A protein surface that mixes charged and hydrophobic side chains poses two problems at once: a binder must cover the nonpolar groups while leaving the charges with either water or a partner. The largely helical site considered here, on a helix-turn-helix transcriptional regulator from an unclassified Adlercreutzia, is such a surface. The binder is an antibody Fv. Every structure and binding outcome described below is predicted by computation, not measured.

The target sequence is: MEERRLIGSRIAFARKAAQLNQAELGREIGVSGQTISNWETARYVPSASDVVALSKTLHCSSDFLLGLSDSFTFTQRNRSSHLR

The starting heavy and light chains are: VH: EVQLVQSGAEVKKPGSSVKVSCKASGYTFTDYFMHWVRQAPGQGLEWIGYIFPLVGYPKYAQKFQGRVTLTSDKSTSTAYMELSSLRSEDTAVYYCAREKFGADALDVWGQGTTVTVSS VL: DIQMTQSPSSLSASVGDRVTITCRASEHIDNYLSWYQQKPGKVPKLLIYNADNLAEGVPSRFSGSGSGTDFTLTISSLQPEDVATYYCQHTYNLPYTFGQGTRLEIK

Computed backbone of the complex, before any changes:
């Protein structure tokens, strides 16, 4: 429950930072907006493949999404110093 | 018990700045967006902006862009709103409000801080 | 910006009446709409989120419906304590604008 809440809040933040609503994010990764809502409310936990899709689409690290790091950085288009 | 307690009323001169604090308790401060909303006397609610305290990533309504700064202090679980270049039309009650987990709705509100800008 | 227009601006109704307040968005906002109640001299209180979900502790006489651009808050049987101003707010995109409010009074 606590871990689910953490992951849910980080998905919501990364989505808003990317300026997407839940329906738009769902379209980007091939799930419904309700599925995004279920993750953000901690009703369900995203699978490992869902986390990979979220990381790629939102351009942020899976470590941030999973609560393993508090550092928020975009992985591709905003980051020359971190990955390059 | 979840609570948002705001700093006291302020009387300010035009052209000055005000900084309102909002201390959170009873929940994990860094897991929730914090919003700021104001209400001028006899008027409706006006959204100012929000911040995510874990990262400090604020967003503002365009009307306030350039005059408002939202910050937070994770160590004290306190959010701040600073509004500069005050005018008489900034006279209002200013609220902090917590975003409900998993929804974009405001489920806990501070008691409000009255800011009066007098000539 | 998306504008939220509430109707009516004010109304009076009797205890026990069914009351309907509407909120119209200037653009489609799916179900990203919430309703708030503000009693005189009090802070706003969340009633409904995501168009039709009742917030915790809110009496079951309150309900929300709608999607897209047209939304409705309904009070099935008006009670004296429901005297308040009601606001809708969208959260589809920034800025998260409120409607202008609907003042509800007891006749």
């Amino acid at each position: 429950m606590e871990e689910r809440r953490l992951i849910g809040s980080r998905i919501a933040f990364a989505r808003k930072a990317a300026q997407l609503n839940q329906a738009e994010l769902g379209r980007e990764i091939g799930v419904s907006g309700q599925t995004i809502s279920n993750w953000e409310t901690a009703r369900y936990v995203p699978s490992a493949s869902d986390v990979v899709a979220l990381s790629k689409t939102l351009h942020c690290s899976s470590d941030f999404l999973l609560g393993l790091s508090d550092s928020f950085t975009f992985t591709q288009r905003n980051r020359s110093s971190h990955l390059r | 018990e979840v609570q948002l307690v705001q700093s006291g009323a302020e009387v300010k001169k035009p052209g000055s700045s005000v900084k309102v604090s909002c201390k959170a308790s009873g929940y994990t401060f860094t897991d929730y967006f914090m919003h700021w909303v104001r209400q001028a006397p006899g008027q409706g609610l006006e959204w100012i902006g929000y911040i995510f305290p874990l990262v400090g990533y604020p967003k503002y309504a365009q009307k306030f862009q350039g005059r408002v700064t939202l910050t937070s202090d994770k160590s004290t679980s306190t959010a701040y709103m600073e509004l500069s270049s005050l005018r008489s039309e900034d006279t209002a009650v200013y609220y902090c409000a917590r975003e409900k987990f998993g929804a974009d709705a405001l489920d806990v509100w501070g008691q409000g801080t009255t800011v009066t800008v007098s000539s | 910006d998306i504008q939220m227009t509430q109707s009516p601006s004010s109304l009076s109704a009797s205890v026990g009446d069914r009351v309907t307040i509407t909120c119209r968005a200037s653009e489609h906002i799916d179900n990203y709409l919430s309703w708030y109640q503000q009693k005189p001299g009090k802070v706003p209180k969340l009633l409904i989120y995501n168009a039709d979900n009742l917030a915790e502790g809110v009496p079951s006489r309150f309900s929300g419906s709608g999607s897209g651009t047209d939304f409705t808050l309904t009070i099935s049987s008006l009670q004296p304590e429901d005297v308040a101003t009601y606001y809708c707010q969208h959260t589809y995109n920034l800025p998260y604008t409120f409607g202008q409010g609907t003042r509800l009074e007891i006749k």

Residues are numbered sequentially along each chain, not by an antibody convention. Antibody residues are marked heavy or light, and the others belong to the target. Each variant is made from, and compared with, the parent sequence, meaning the best design so far.

The first variant combines heavy Y32K and heavy F52R, and predicted binding is greatly reduced. In the parent sequence, heavy Y32 hydrogen-bonds to target R5 and heavy F52 lies against target F13. The variant cannot be placed reliably on the target. A lysine near an arginine and a charge against a phenyl ring are both plausible liabilities, but their effects cannot be separated here.

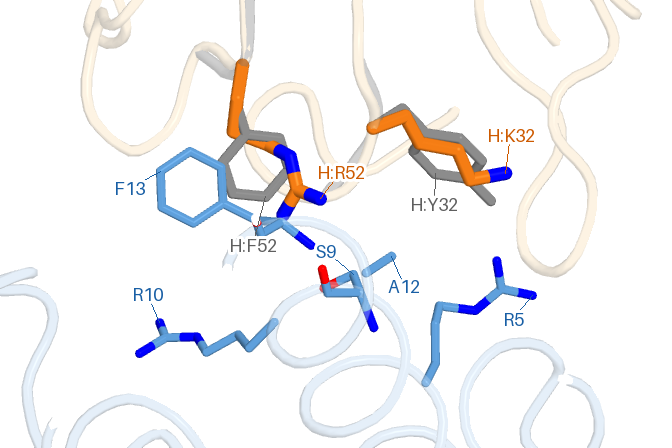
Heavy F52R and Y32K laid onto the parent's pose, with old side chains in gray, new ones in orange, and target R5, S9, R10, A12 and F13 in blue. Here and below, any dashes link polar atoms that lie close in one sampled model; the text counts only contacts that most of the models share.

Heavy V55I with heavy G102S scores below the parent sequence. Heavy V55 sits among target F13, F64 and F72, while heavy G102, in CDR-H3, lightly brushes Q22, S37, E40 and T41. Both mutations add bulk, so crowding is possible, although the variant yields no dependable complex in which to check this.

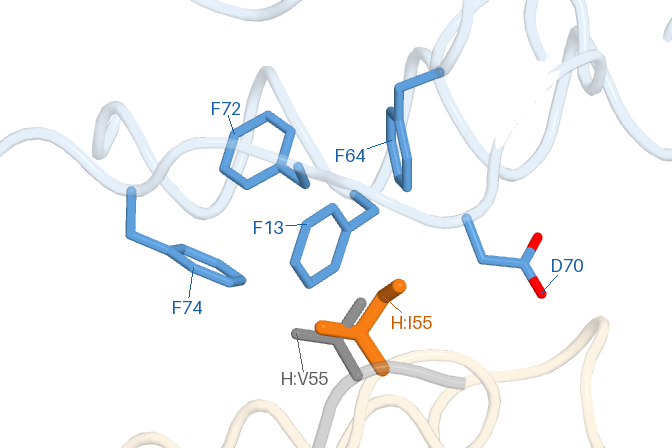
Heavy V55I with target F13, F64, D70, F72 and F74.

Pairing heavy F52Y with light D30S is expected to hurt severely. Light D30 only grazes target A23, whereas heavy F52 rests on F13, and after mutation the binding geometry is uncertain. Suspicion falls on the tyrosine hydroxyl, which is costly to bury without a partner, but the light-chain mutation may contribute.

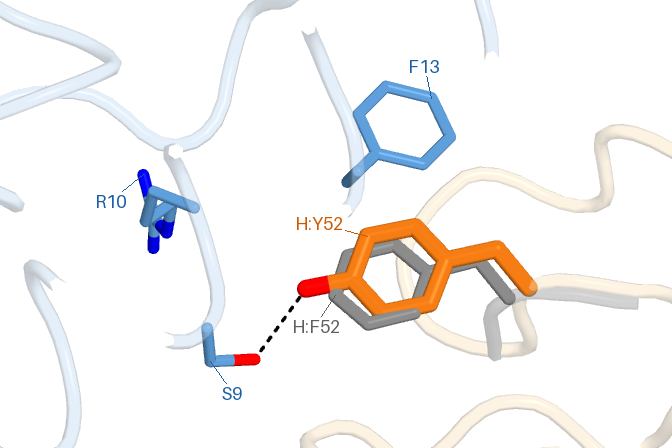
Heavy F52Y beside target S9, R10 and F13.

With heavy F101Q and light N31S, predicted binding is improved. The phenylalanine lies across target R5, G8, S9, E40 and T41, a mostly polar setting for an aromatic ring. Glutamine keeps contact with R5 and hydrogen-bonds to its backbone, and the backbone of neighboring heavy G102 gains hydrogen bonds to Q22 and S37. Light position 31 has no consistent contact before or after, so a better polar fit of CDR-H3 is the likelier explanation. Both mutations enter the parent sequence.

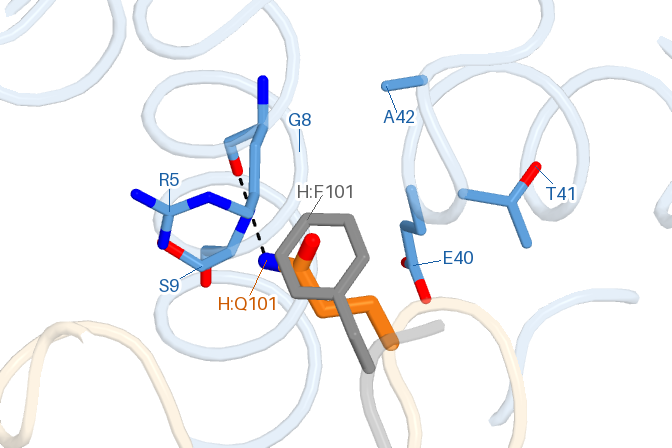
Heavy F101Q among target R5, G8, S9, E40, T41 and A42.

A variant bearing light N93S and light Y96M, both in CDR-L3, is far inferior by the score. Light position 93 stays free of stable contact, and light 96 gives up a marginal approach to target K16. Elsewhere, heavy Y57 loses its packing against A17 and heavy Q101 against R5, while heavy F33 picks up A12. The light-chain tyrosine may help support the heavy-chain loops, since its direct contact seems too small to explain the loss.

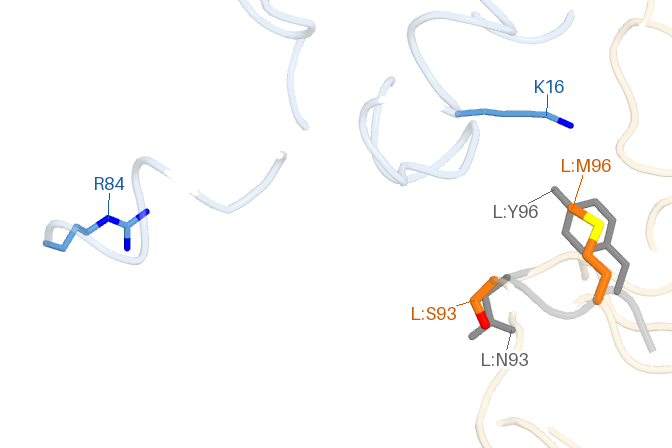
Light Y96M and N93S with target K16 and R84.

Heavy D31M, made alone, scores far above the parent sequence. The aspartate in CDR-H1 forms a salt bridge with target R5. Methionine instead lies along R5, L6 and S9, and its backbone hydrogen-bonds to S9. An exposed ion pair often gains little because water competes for both charges, and a flexible nonpolar chain covering this stretch of helix probably offers more. The mutation is carried forward.

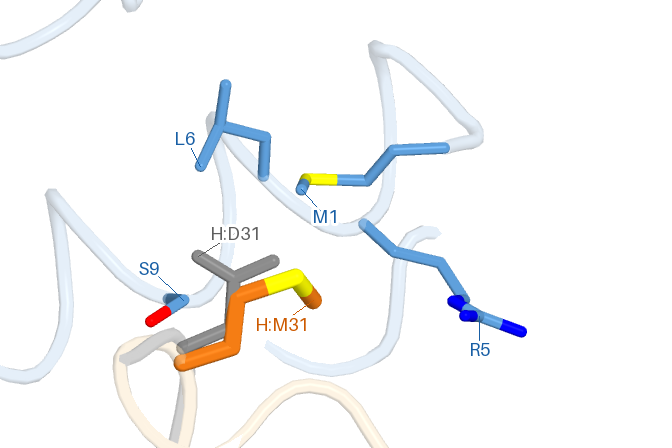
Heavy D31M alongside target M1, R5, L6 and S9.

Predicted binding is sharply reduced by heavy F33V together with heavy G102L. Heavy F33 covers target F13 and K16, and the heavy G102 backbone bonds to Q22 and S37. No trustworthy arrangement emerges for the variant. Valine may leave a gap where the ring was, and leucine may block the close approach that glycine permits.

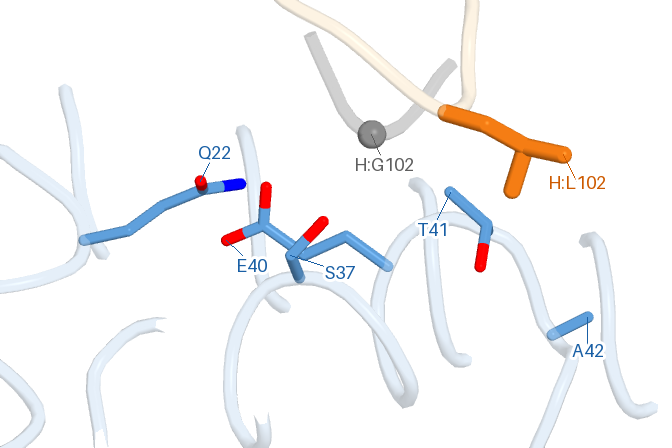
Heavy G102L superimposed on the parent's pose, near target Q22, S37, E40, T41 and A42.

Heavy Y57F plus heavy Q101M leaves predicted binding essentially unchanged. Phenylalanine meets target F13 and A17 just as tyrosine does, suggesting that the hydroxyl is dispensable. Methionine exchanges the glutamine's hydrogen bond to the R5 backbone for packing against S9. Both mutations may be neutral, or their effects may cancel. Neither is retained.

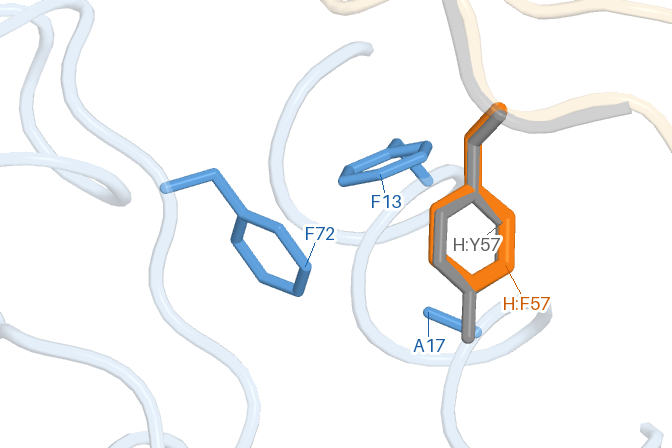
Heavy Y57F with target F13, A17 and F72.

The single mutation heavy F52L scores far below the parent sequence. It removes the ring that meets target F13, and the antibody no longer settles convincingly on the site. Leucine is also hydrophobic, so nonpolar character alone appears insufficient. Taken with the arginine and tyrosine variants, this suggests a need for the flat shape of an unsubstituted phenyl ring.

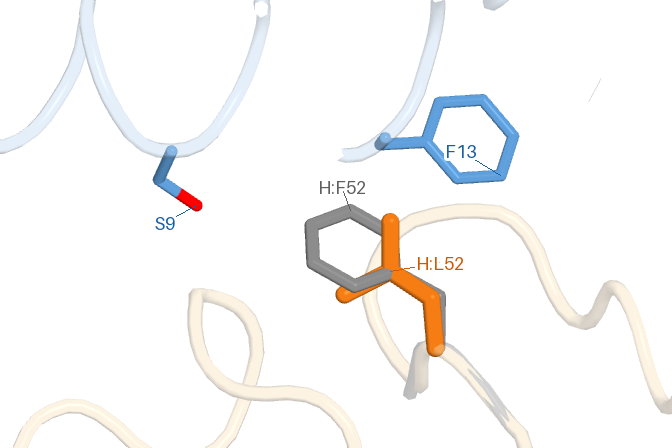
Heavy F52L laid onto the parent's pose beside target S9 and F13.

Introducing heavy L54Q and light D30M is expected to hurt greatly. Heavy L54 nestles against target R10, F64 and D70, while light D30 remains at the fringe of A23. The variant's placement is too uncertain to assign new contacts. An amide would plausibly suit F64 less well than leucine does, though this pair does not isolate that effect.

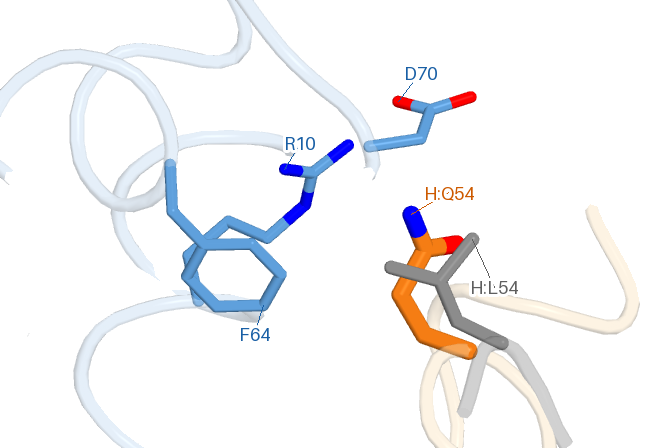
Heavy L54Q overlaid on the parent's pose with target R10, F64 and D70.

The combination of heavy P58T and heavy D104E is superior by the score. Heavy D104 already forms salt bridges with target R15 and K16. Glutamate, longer by a methylene group, preserves them and also packs against K16, which may outweigh its proximity to the like charge of E40. Heavy position 58 has no persistent contact in either form, although replacing proline could affect CDR-H2 indirectly. This variant becomes the parent sequence.

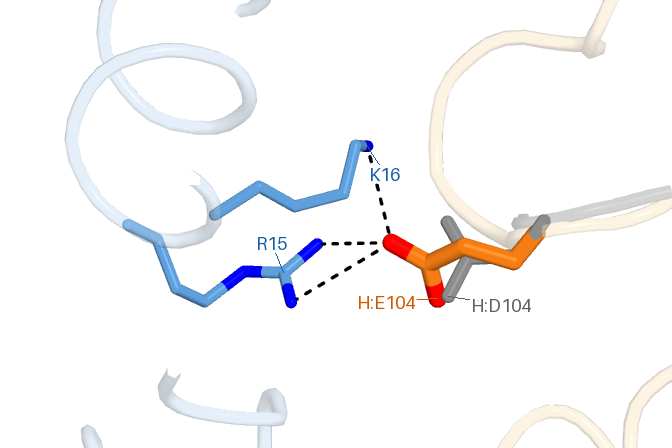
Heavy D104E with target R15 and K16.

Heavy E104D, a reversion, is combined with light Y96F, and predicted binding is reduced. The shorter acid keeps its salt bridge to target K16 but loses both the bridge to R15 and the packing against K16. Light F96 lacks the tyrosine's faint K16 contact. Heavy Q101 recovers its bond to the R5 backbone, absent in the current parent, without offsetting these changes. The result is consistent with a benefit from glutamate's reach, although the lost hydroxyl may also matter.

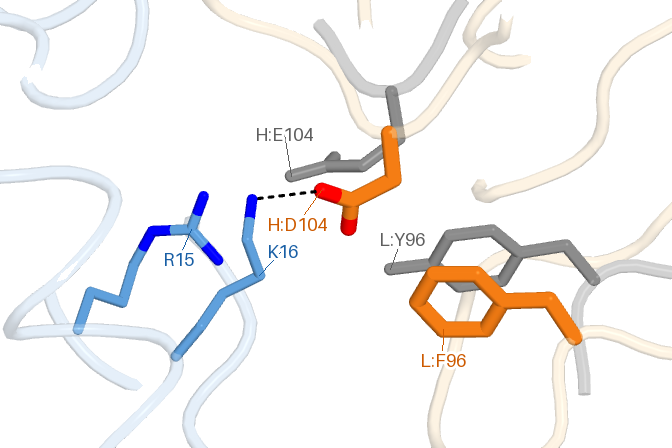
Heavy E104D and light Y96F near target R15 and K16.

Mutating adjacent CDR-H2 residues, heavy Y57Q and heavy T58N, gives a variant that scores below the parent sequence. Glutamine still reaches target F13 but no longer covers A17, and heavy position 58 again makes no lasting contact. The heavy M31 backbone bond to S9 and the heavy L54 packing against R10 also disappear, suggesting that the ring helps seat the surrounding loops.

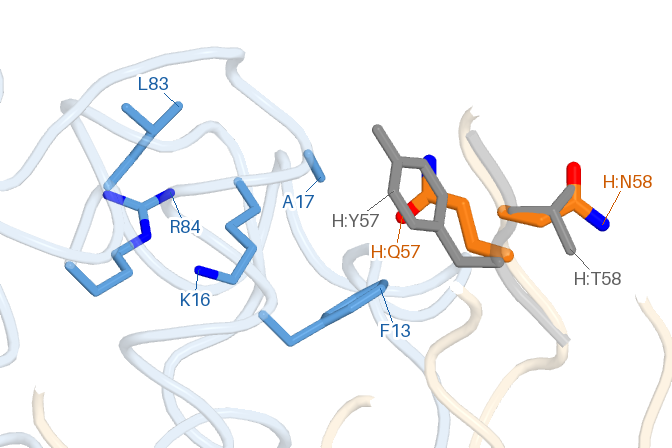
Heavy Y57Q and T58N with target F13, K16, A17, L83 and R84.

On its own, heavy F33Y is expected to hurt. Either ring lies against target F13 and K16, and the variant even restores the hydrogen bond from heavy Q101 to the R5 backbone. The contacts therefore do not explain the result. One possibility is that the added hydroxyl sheds water without finding a new partner.

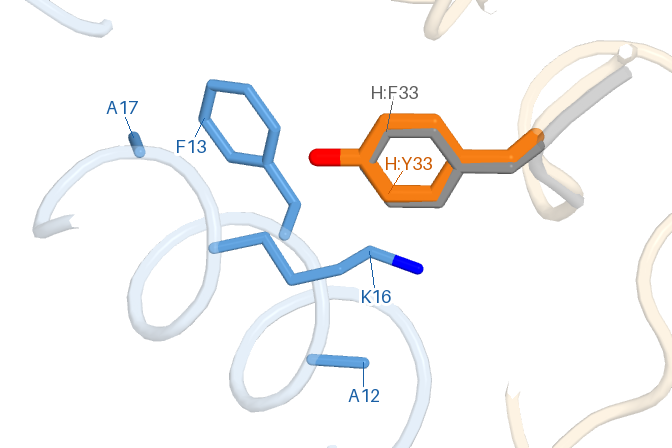
Heavy F33Y beside target A12, F13, K16 and A17.

Heavy Q101E with heavy E104Q, which moves a negative charge along CDR-H3, is inferior by the score. Heavy position 101 goes from glancing contacts to a salt bridge with target R5. Heavy Q104 still rests against K16 but, being neutral, forms no salt bridge with it or with R15. Net charge is the same, so the acid appears more useful at heavy 104 than at heavy 101.

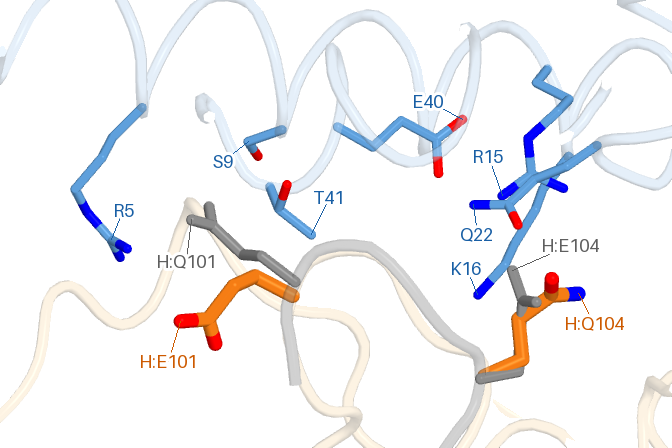
Heavy E104Q and Q101E with target R5, S9, R15, K16, Q22, E40 and T41.

When heavy L54I accompanies light Y92V, predicted binding is greatly reduced. Leucine contacts target R10 and F64, whereas isoleucine, branched closer to the backbone, meets D70 instead. Light position 92 loses its backbone hydrogen bond to N21 and now only skims that residue. Heavy V55 gains packing against F64 and heavy Q101 bonds to the R5 backbone, but these do not compensate. Either mutation could account for the decline.

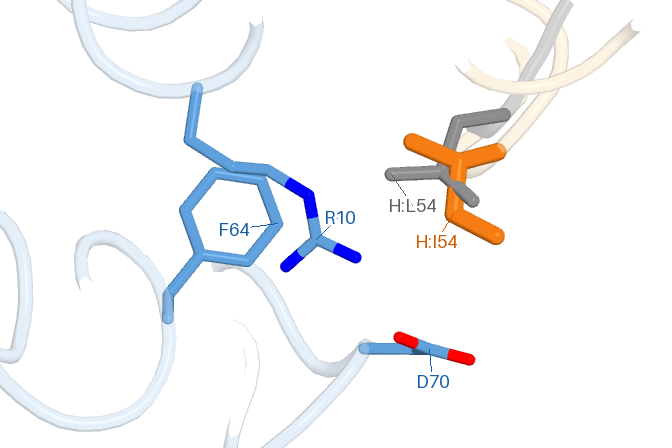
Heavy L54I near target R10, F64 and D70.

Heavy Y57Q paired with heavy K59L scores below the parent sequence. Leucine gives up the lysine's slight contact with target Q19, and glutamine again keeps F13 while losing A17. As before, heavy M31 loses its bond to S9 and heavy L54 its packing against R10. The same pattern with a different accompanying mutation points to heavy Y57Q as the probable cause.

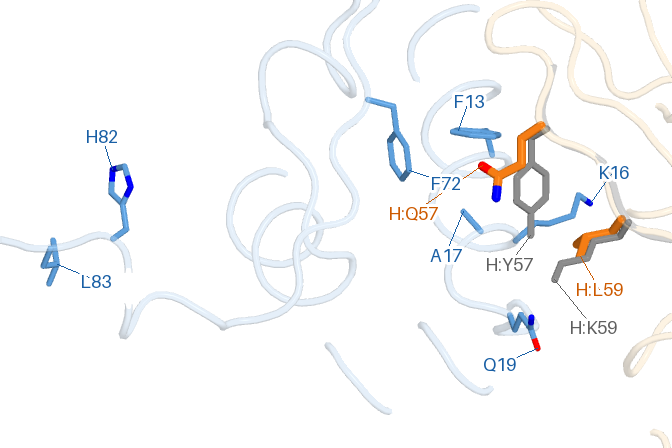
Heavy Y57Q and K59L with target residues including F13, K16, A17, Q19 and F72.

The best design overall carries heavy D31M, P58T, F101Q and D104E, together with light N31S. It scores far above the starting design, and its interface is predicted with confidence.

Its sequence is: VH: EVQLVQSGAEVKKPGSSVKVSCKASGYTFTMYFMHWVRQAPGQGLEWIGYIFPLVGYTKYAQKFQGRVTLTSDKSTSTAYMELSSLRSEDTAVYYCAREKQGAEALDVWGQGTTVTVSS VL: DIQMTQSPSSLSASVGDRVTITCRASEHIDSYLSWYQQKPGKVPKLLIYNADNLAEGVPSRFSGSGSGTDFTLTISSLQPEDVATYYCQHTYNLPYTFGQGTRLEIK

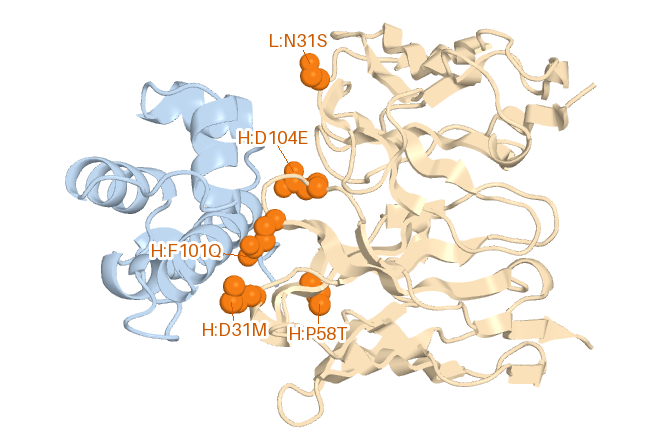
The whole final complex, with the target in pale blue, the binder in pale orange and the side chains that differ from the start as orange spheres.

The predictions favor a binder that surrounds target F13 with closely fitted hydrophobic side chains: phenylalanine at heavy 33 and 52, valine at heavy 55, and an aromatic ring at heavy 57 that also covers A17. Beside them, leucine at heavy 54 meets R10 and F64. The clearest individual gain comes from methionine at heavy 31, where covering R5, L6 and S9 is preferred to aspartate's salt bridge with R5.

In the polar region, the favored arrangement places glutamates at heavy 99, facing target K16, and heavy 104, reaching both R15 and K16. Glycine at heavy 102 brings the backbone close to Q22 and S37, and heavy 101 appears to accept flexible, neutral glutamine or methionine. Heavy Y32 bonds to R5, heavy Y50 rests on K16, and light Y32 and Y92 hold the edge around N21 and A23.

The predictions argue against adding hydroxyls at heavy 33 or 52, replacing the rings around F13 with nonaromatic side chains, enlarging heavy 102, neutralizing heavy 104, or disturbing heavy L54 and the CDR-L3 tyrosines. Several of these cautions rest only on paired mutations. Across the site, predicted binding appears to depend on the shape and reach of each side chain as well as its chemical class.